The target is a CsoR family transcriptional regulator from the Terrabacteria group: MQNCTNCHDCSRKKQRTEEEKKKITKRLNIIEGQIKGIRQMIDNERYCADILIQISAIDKSLKSLGTELLKEHLSSCVVEDIKNDKLEVIDEVVALFERMNR

Our starting binder is a 67-residue miniprotein: MKKILLKAAREVADEAPMIYGAVFYIKGSKDDEAEEVLEDLLEYAREFLPEHEEGVKKLIEKFRELA

Computed backbone of the complex, before any changes:
């Protein structure tokens, strides 16, 4: 399903179906719960290594979500910009990639 | 069904610290999503937090005992 019907017009917005929003929201809800769980682990004076394992999982999960969003951006908005000779988007994508991997 | 899922989560929380975080996701879900929530949590643990996959399996087992 093409969810970028407004990409070439773009007001810097991305349309998503309710199903697509739900998928992203599920990931974010789990991460939010993990963050709250870390607060409880600190309050309960849990072992640091246990907390760090949770932090590492959140990091990986956020990176995975970011990679999915970048893939979607590339296959929709970036492709459309390139077709319209807006080649400066390539530098923007490289900058985003470098930011995600730092 | 959410009430049973929350009870299960609290009963296994000490054995699987990740489950504290899962309680928030459970509270945010609605209606008849209990099995979907459990599968989402298991998939998440397998991919991002394999150290706690067994704890999520215990949550699933406890939920099915109480349901």
């Amino acid at each position: 399903m093409q969810n970028c019907t407004n990409c070439h017009d773009c007001s810097r917005k991305k349309q998503r179906t309710e199903e697509e929003k739900k998928k992203i929201t599920k990931r974010l809800n789990i991460i939010e719960g993990q963050i709250k769980g870390i607060r409880q682990m600190i309050d309960n004076e849990r072992y640091c290594a246990d907390i760090l394992i949770q932090i590492s999982a959140i990091d990986k999960s956020l990176k995975s979500l970011g990679t999915e969003l970048l893939k979607e951006h590339l296959s929709s908005c970036v492709v459309e910009d390139i077709k319209n000779d807006k080649l400066e988007v390539i530098d923007e994508v490289v900058a985003l990639f470098e930011r995600m991997n730092r | 069904m959410k009430k049973i899922l929350l009870k299960a989560a609290r009963e296994v929380a000490d054995e699987a610290p990740m489950i504290y975080g899962a309680v928030f996701y459970i509270k945010g879900s609605k209606d008849d999503e209990a099995e979907e929530v459990l599968e989402d949590l298991l998939e998440y643990a397998r991919e991002f937090l394999p150290e706690h996959e067994e704890g999520v399996k215990k949550l699933i087992e406890k939920f099915r005992e109480l349901a």

The site covers two helical stretches of the target, Lys22 to Met41 and Asp50 to Ser64, with Arg46 in a loop between them. It mixes greasy side chains, such as Ile30 and Met41, with polar and charged ones. Every structure and binding outcome here is computed rather than measured. Each variant is built on the best design so far, the incumbent, and compared with it.

## Variant 1

We classify p.Phe24Leu + p.Tyr44Ile + p.Glu47Ala as affinity-reducing in the prediction. In the incumbent, Phe24 lies against the target's Glu32, Gly33 and Lys36. Tyr44 meets target Arg27 and Ile30 and hydrogen-bonds to Gln34 and Ser61, while Glu47 only grazes the site. The variant has no reliable placement. Losing two rings and a hydroxyl could explain that, but we cannot separate the changes.

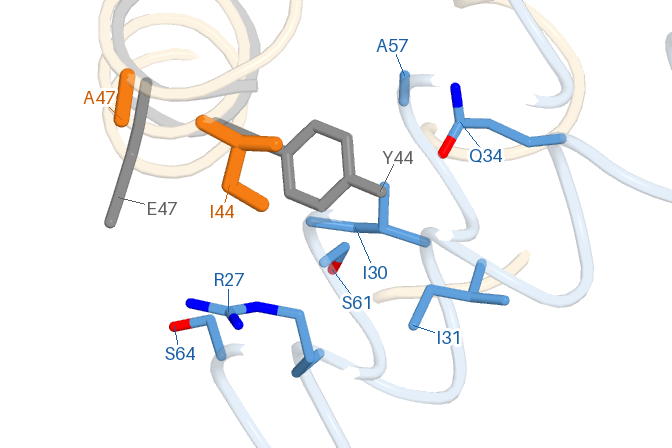
Here p.Tyr44Ile + p.Glu47Ala is overlaid on the earlier pose near target Arg27, Gln34 and Ser61, with old side chains gray, new ones orange and target residues blue. In every panel, a dashed line is a polar contact in that particular model; the text goes by what most predictions agree on, which may be fewer bonds.

## Variant 2

Next, p.Gly21Phe + p.Phe48Ile is a predicted regression from the incumbent. Gly21 only brushes the target, whereas Phe48 rests on target Arg27, Lys60, Ser61 and Ser64. Isoleucine may be too short to span that patch, although the new ring at 21 could also matter. No dependable pose emerges to tell us.

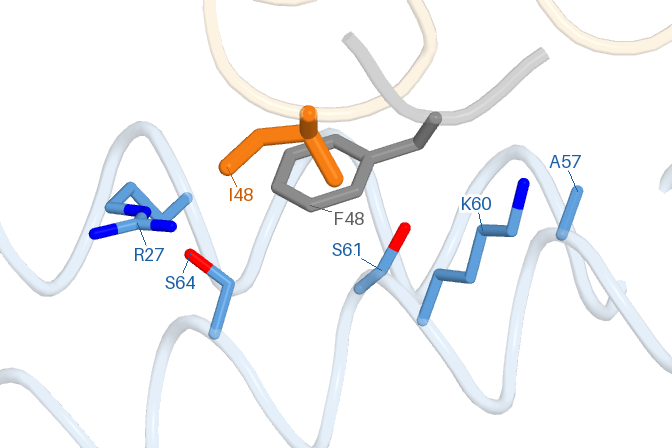
The change p.Phe48Ile is shown with target Arg27, Lys60, Ser61 and Ser64.

## Variant 3

Under p.Leu49Phe, predicted affinity goes down. Leu49, in a binder loop, sits against the target's Ile53 and Ala57. With phenylalanine the complex becomes uncertain. This is a lone change that keeps the position hydrophobic, so I infer a problem of size or shape.

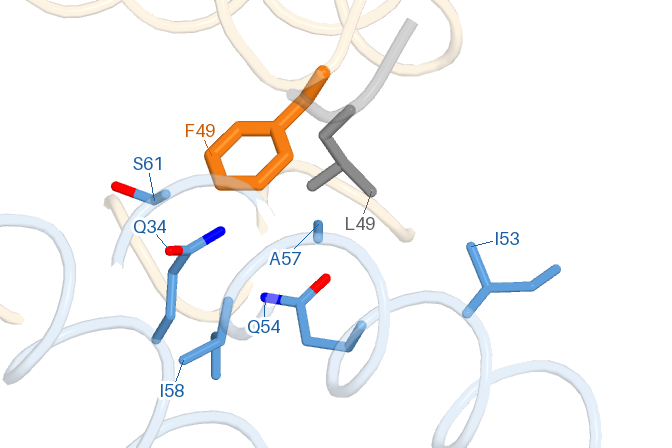
We see p.Leu49Phe beside target Ile53, Gln54 and Ala57.

## Variant 4

The computed verdict on p.Glu36Leu + p.Leu41Phe + p.His52Phe is probable impairment. Before, Glu36 forms a salt bridge with target Lys26, Leu41 touches Ile30, and His52 hydrogen-bonds to Gln54. The new hydrophobic side chains can make neither polar interaction, a plausible cost, though the model offers no trustworthy arrangement.

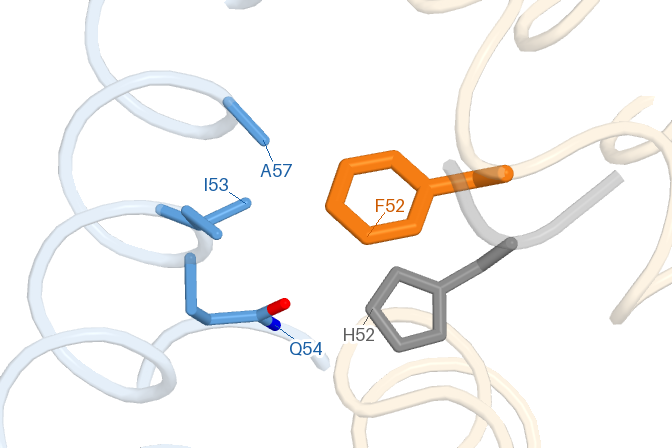
The change p.His52Phe appears with target Ile53, Gln54 and Ala57.

## Variant 5

The prediction classes p.Gly28Lys as affinity-enhancing. Gly28, on the binder's second helix, has no steady contact. Lysine reaches the target's Asn29 and forms a salt bridge with Glu32, so the gain probably comes from pairing with that acid. This becomes the incumbent.

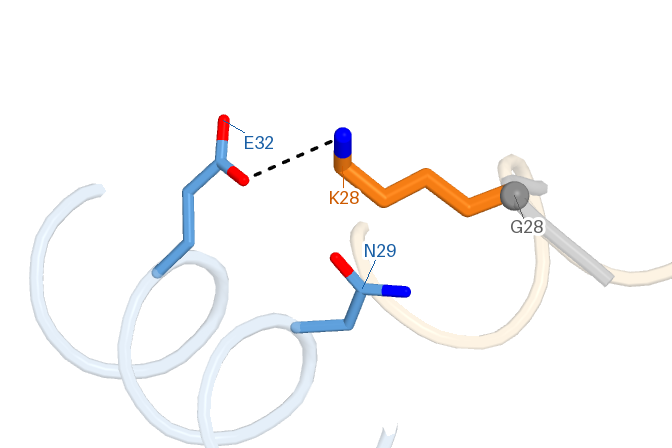
Here is p.Gly28Lys with target Asn29 and Glu32.

## Variant 6

With p.Tyr20Ala + p.Tyr44Phe, we get a modelled step back. Tyr20 lies on the target's Met41 and Arg46, and alanine removes its ring. Phenylalanine at 44 keeps a ring but lacks the hydroxyl for bonding to target Gln34 and Ser61. The pose is unresolved, and either change could be responsible.

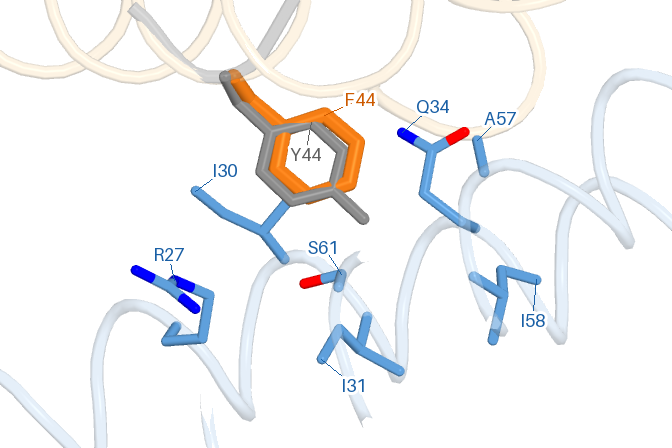
The change p.Tyr44Phe is drawn among target Ile30, Gln34 and Ser61.

## Variant 7

Under p.Met18Asp + p.Gly21Phe, expected affinity goes up. Met18 hardly reaches target Gln54, but aspartate settles against Met41 and pairs with the positive charge of target Arg46. Phe21 now leans on target Gln34, where glycine offered almost nothing.

Elsewhere, binder Tyr20 gains a hydrogen bond to target Asn44, and binder Glu51 takes over from Leu49 against target Ile53. Either change may contribute, and both go forward. Notice that Phe21 also appeared in variant 2, which casts more suspicion on the Phe48 change there.

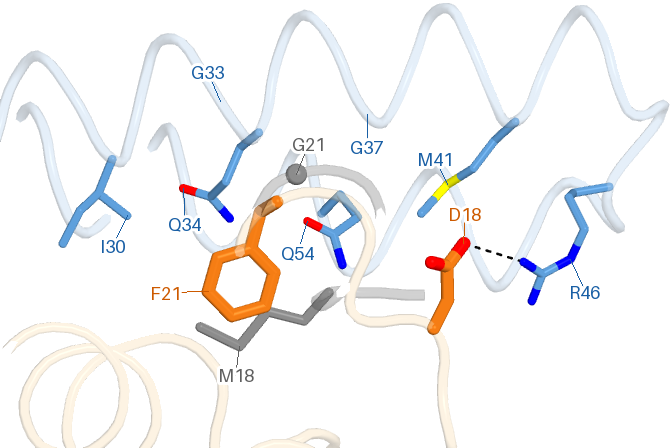
We see p.Met18Asp + p.Gly21Phe with target Gln34, Met41, Arg46 and Gln54.

## Variant 8

For p.Tyr20Phe + p.Tyr25Gln + p.Leu49Lys, the model points to severe impairment. The changes remove the hydroxyl that bonds to target Asn44, take a ring off target Asn29 and Ile30, and put a charge where leucine meets target Gln54 and Ala57. Lost hydrophobic packing is a reasonable guess, but there is no credible pose to check.

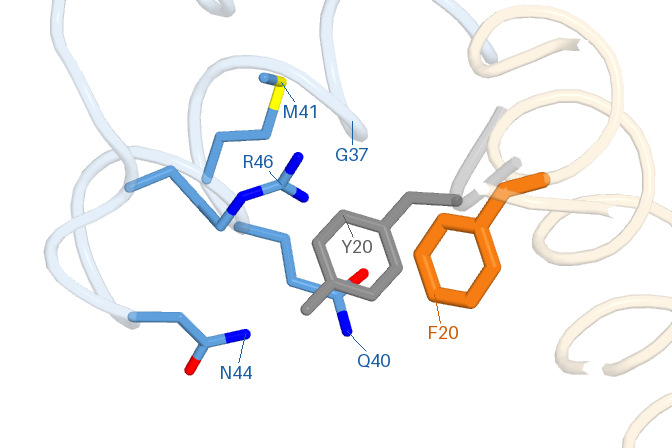
The change p.Tyr20Phe is shown near target Gln40, Met41 and Asn44.

## Variant 9

We class p.Asp40Asn + p.Glu47Asp + p.Leu49Phe as strongly affinity-reducing in the model. Asparagine lacks the charge behind Asp40's salt bridge to target Lys26, and Glu47 is peripheral. The binder's position is again uncertain. Phe49 has already fared poorly alone, so we cannot put the drop down to the charge.

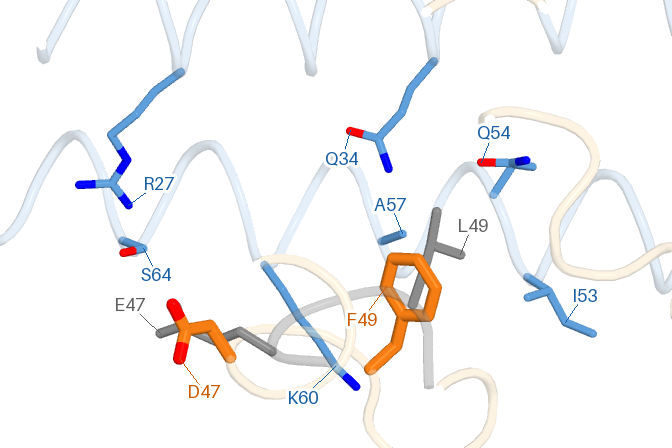
Here p.Glu47Asp + p.Leu49Phe appears with target Arg27, Gln54, Ala57 and Ser64.

## Variant 10

On its own, p.Tyr20Ala is a predicted improvement on the incumbent. Tyr20 contacts the target's Gln40 and Met41 and hydrogen-bonds to Asn44, while alanine only skims Gln40. Binder Asp18 also loses its packing on target Met41, and binder His52 its bond to target Gln54.

These contacts do not explain the gain, but we keep Ala20. The result makes Tyr44Phe the likelier culprit in variant 6, although the background has since changed.

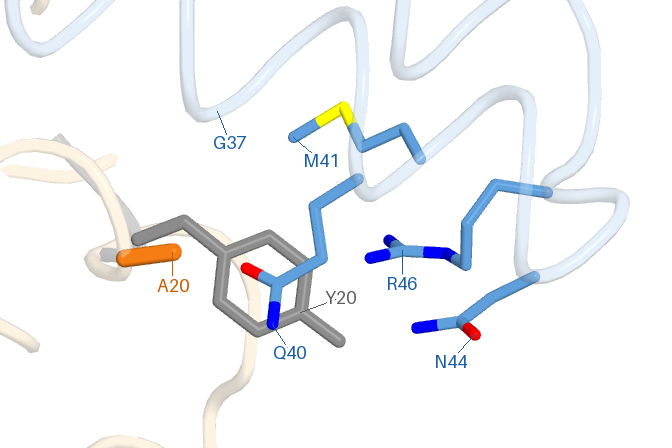
We see p.Tyr20Ala beside target Gln40, Met41 and Asn44.

## Variant 11

Under p.Phe21Leu + p.Tyr44Phe + p.Phe48Met, predicted affinity falls sharply. Phe21 now covers target Ile30 and Gln34, alongside Tyr44, and Phe48 still holds its patch around target Lys60. The variant gives up two rings and the hydroxyl together, and cannot be placed with confidence. Oily replacements alone seem insufficient for this cluster.

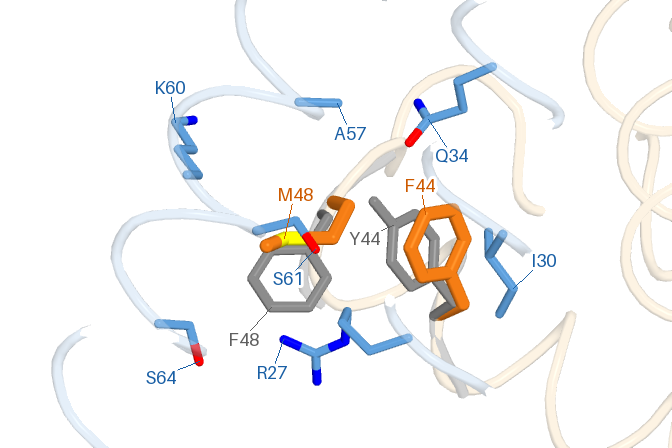
The changes p.Tyr44Phe + p.Phe48Met are overlaid on the earlier pose with target Arg27, Gln34, Lys60 and Ser61.

## Variant 12

The forecast for p.Tyr44Val + p.Glu47Ala is a probable large impairment, with no settled pose. Glu47 merely grazes target Ser64, so I suspect position 44. Valine has neither the reach of tyrosine nor a group that can bond to target Gln34 and Ser61.

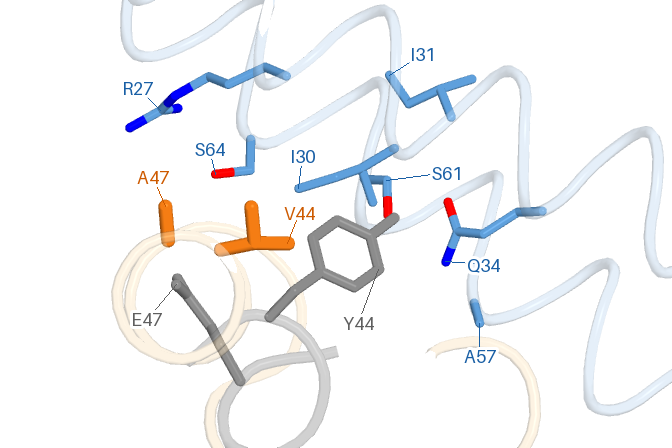
Here is p.Tyr44Val + p.Glu47Ala with target Arg27, Gln34, Ser61 and Ser64.

## Variant 13

The model classes p.Ala20Phe + p.Phe48Ile as strongly affinity-reducing. Bulk returns beside target Gln40, while the ring against target Arg27 and Lys60 disappears. No reliable complex results. Both changes run against earlier hints, and either could account for the drop.

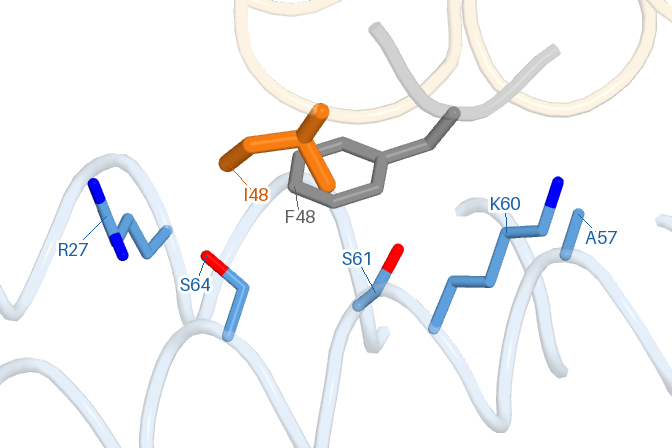
The change p.Phe48Ile is drawn with target Arg27, Lys60, Ser61 and Ser64.

## Variant 14

Then p.Ala20Asp + p.Asp40Glu is a large predicted regression. Asp20 gains a hydrogen bond to the target's Gln40, and binder Glu40 keeps the salt bridge to target Lys26. Binder Glu36, however, loses its bridge to target Lys22. That may contribute, but the contacts hardly explain so large a fall.

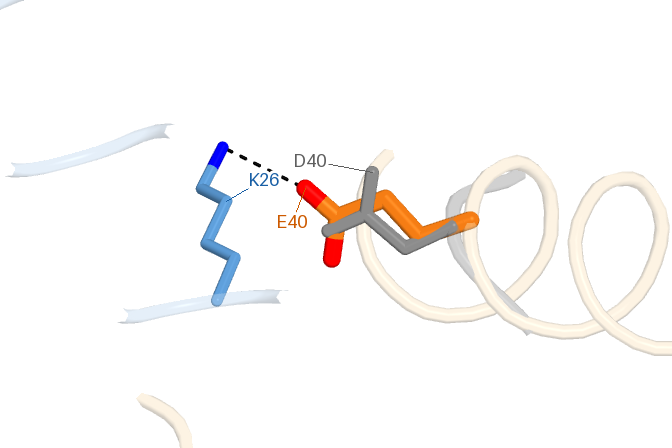
We see p.Asp40Glu with target Lys26.

## Variant 15

Under p.Arg46Lys, modelled affinity goes down. This is the binder's own Arg46, on its third helix. Neither side chain holds a steady contact with the target, so the interface offers no explanation.

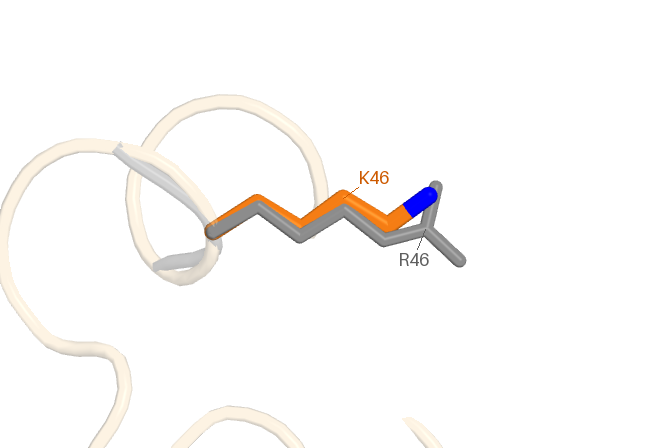
The change p.Arg46Lys is shown with no target residue close enough to draw.

## Variant 16

The computed call on p.Val12Ala + p.Val37Ile + p.Gly55Asp is probable improvement. These positions lie on the binder's first, third and fourth helices, and none steadily touches the target before or after. Yet binder Asp18 regains target Met41 and adds a backbone hydrogen bond to Gln54. A subtle adjustment of the fold may be responsible, and all three changes are kept.

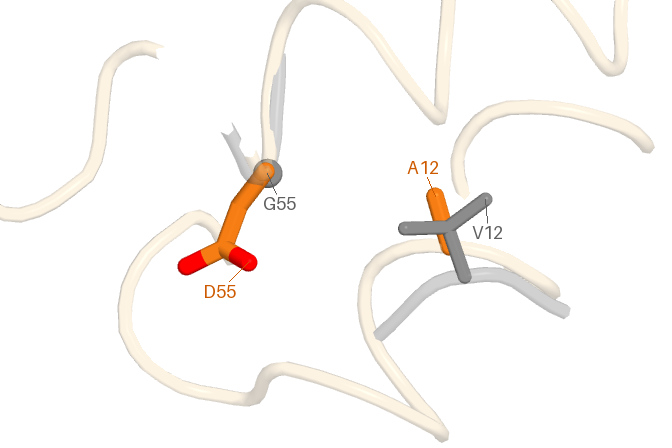
Here is p.Val12Ala + p.Gly55Asp, with no target residue near enough to draw.

## What this target wants

Variant 16 is the overall best, with a confidently modelled interface and far better predicted binding than the start. It carries p.Val12Ala + p.Met18Asp + p.Tyr20Ala + p.Gly21Phe + p.Gly28Lys + p.Val37Ile + p.Gly55Asp.

Its sequence is: MKKILLKAAREAADEAPDIAFAVFYIKKSKDDEAEEILEDLLEYAREFLPEHEEDVKKLIEKFRELA

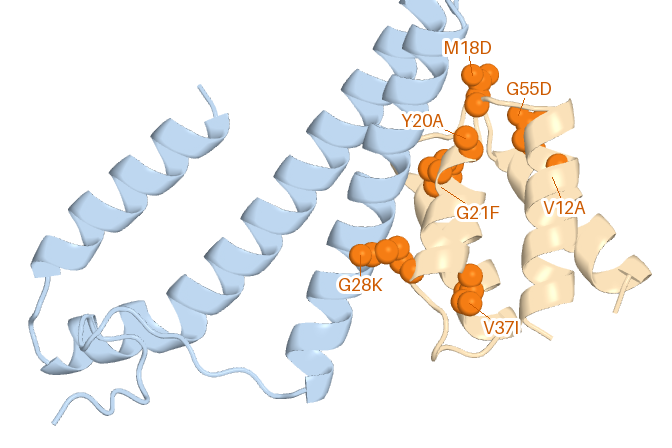
The whole final complex has the target pale blue, the binder pale orange and the side chains that differ from the start as orange spheres.

The predictions favor an aromatic centre. Binder Phe21, Phe24 and Tyr25 cover the target helix around Ile30 and Gly33. Tyr44 supplies both packing and hydrogen bonds to target Gln34 and Ser61, and Phe48 spans target Arg27 and Lys60. Every variant replacing Tyr44 or Phe48 fares worse, though neither is ever changed alone.

Around that centre, they favor complementary charges: binder Lys28 for target Glu32, Asp18 for target Arg46, and Asp32, Glu36 and Asp40 for the target's Lys22 and Lys26 between them.

They also favor a small alanine at binder position 20, leucine at 49 and arginine at 46. The things to avoid, by these predictions, are a ring at 49, trading away the central aromatics, and assuming that an added contact means a better binder.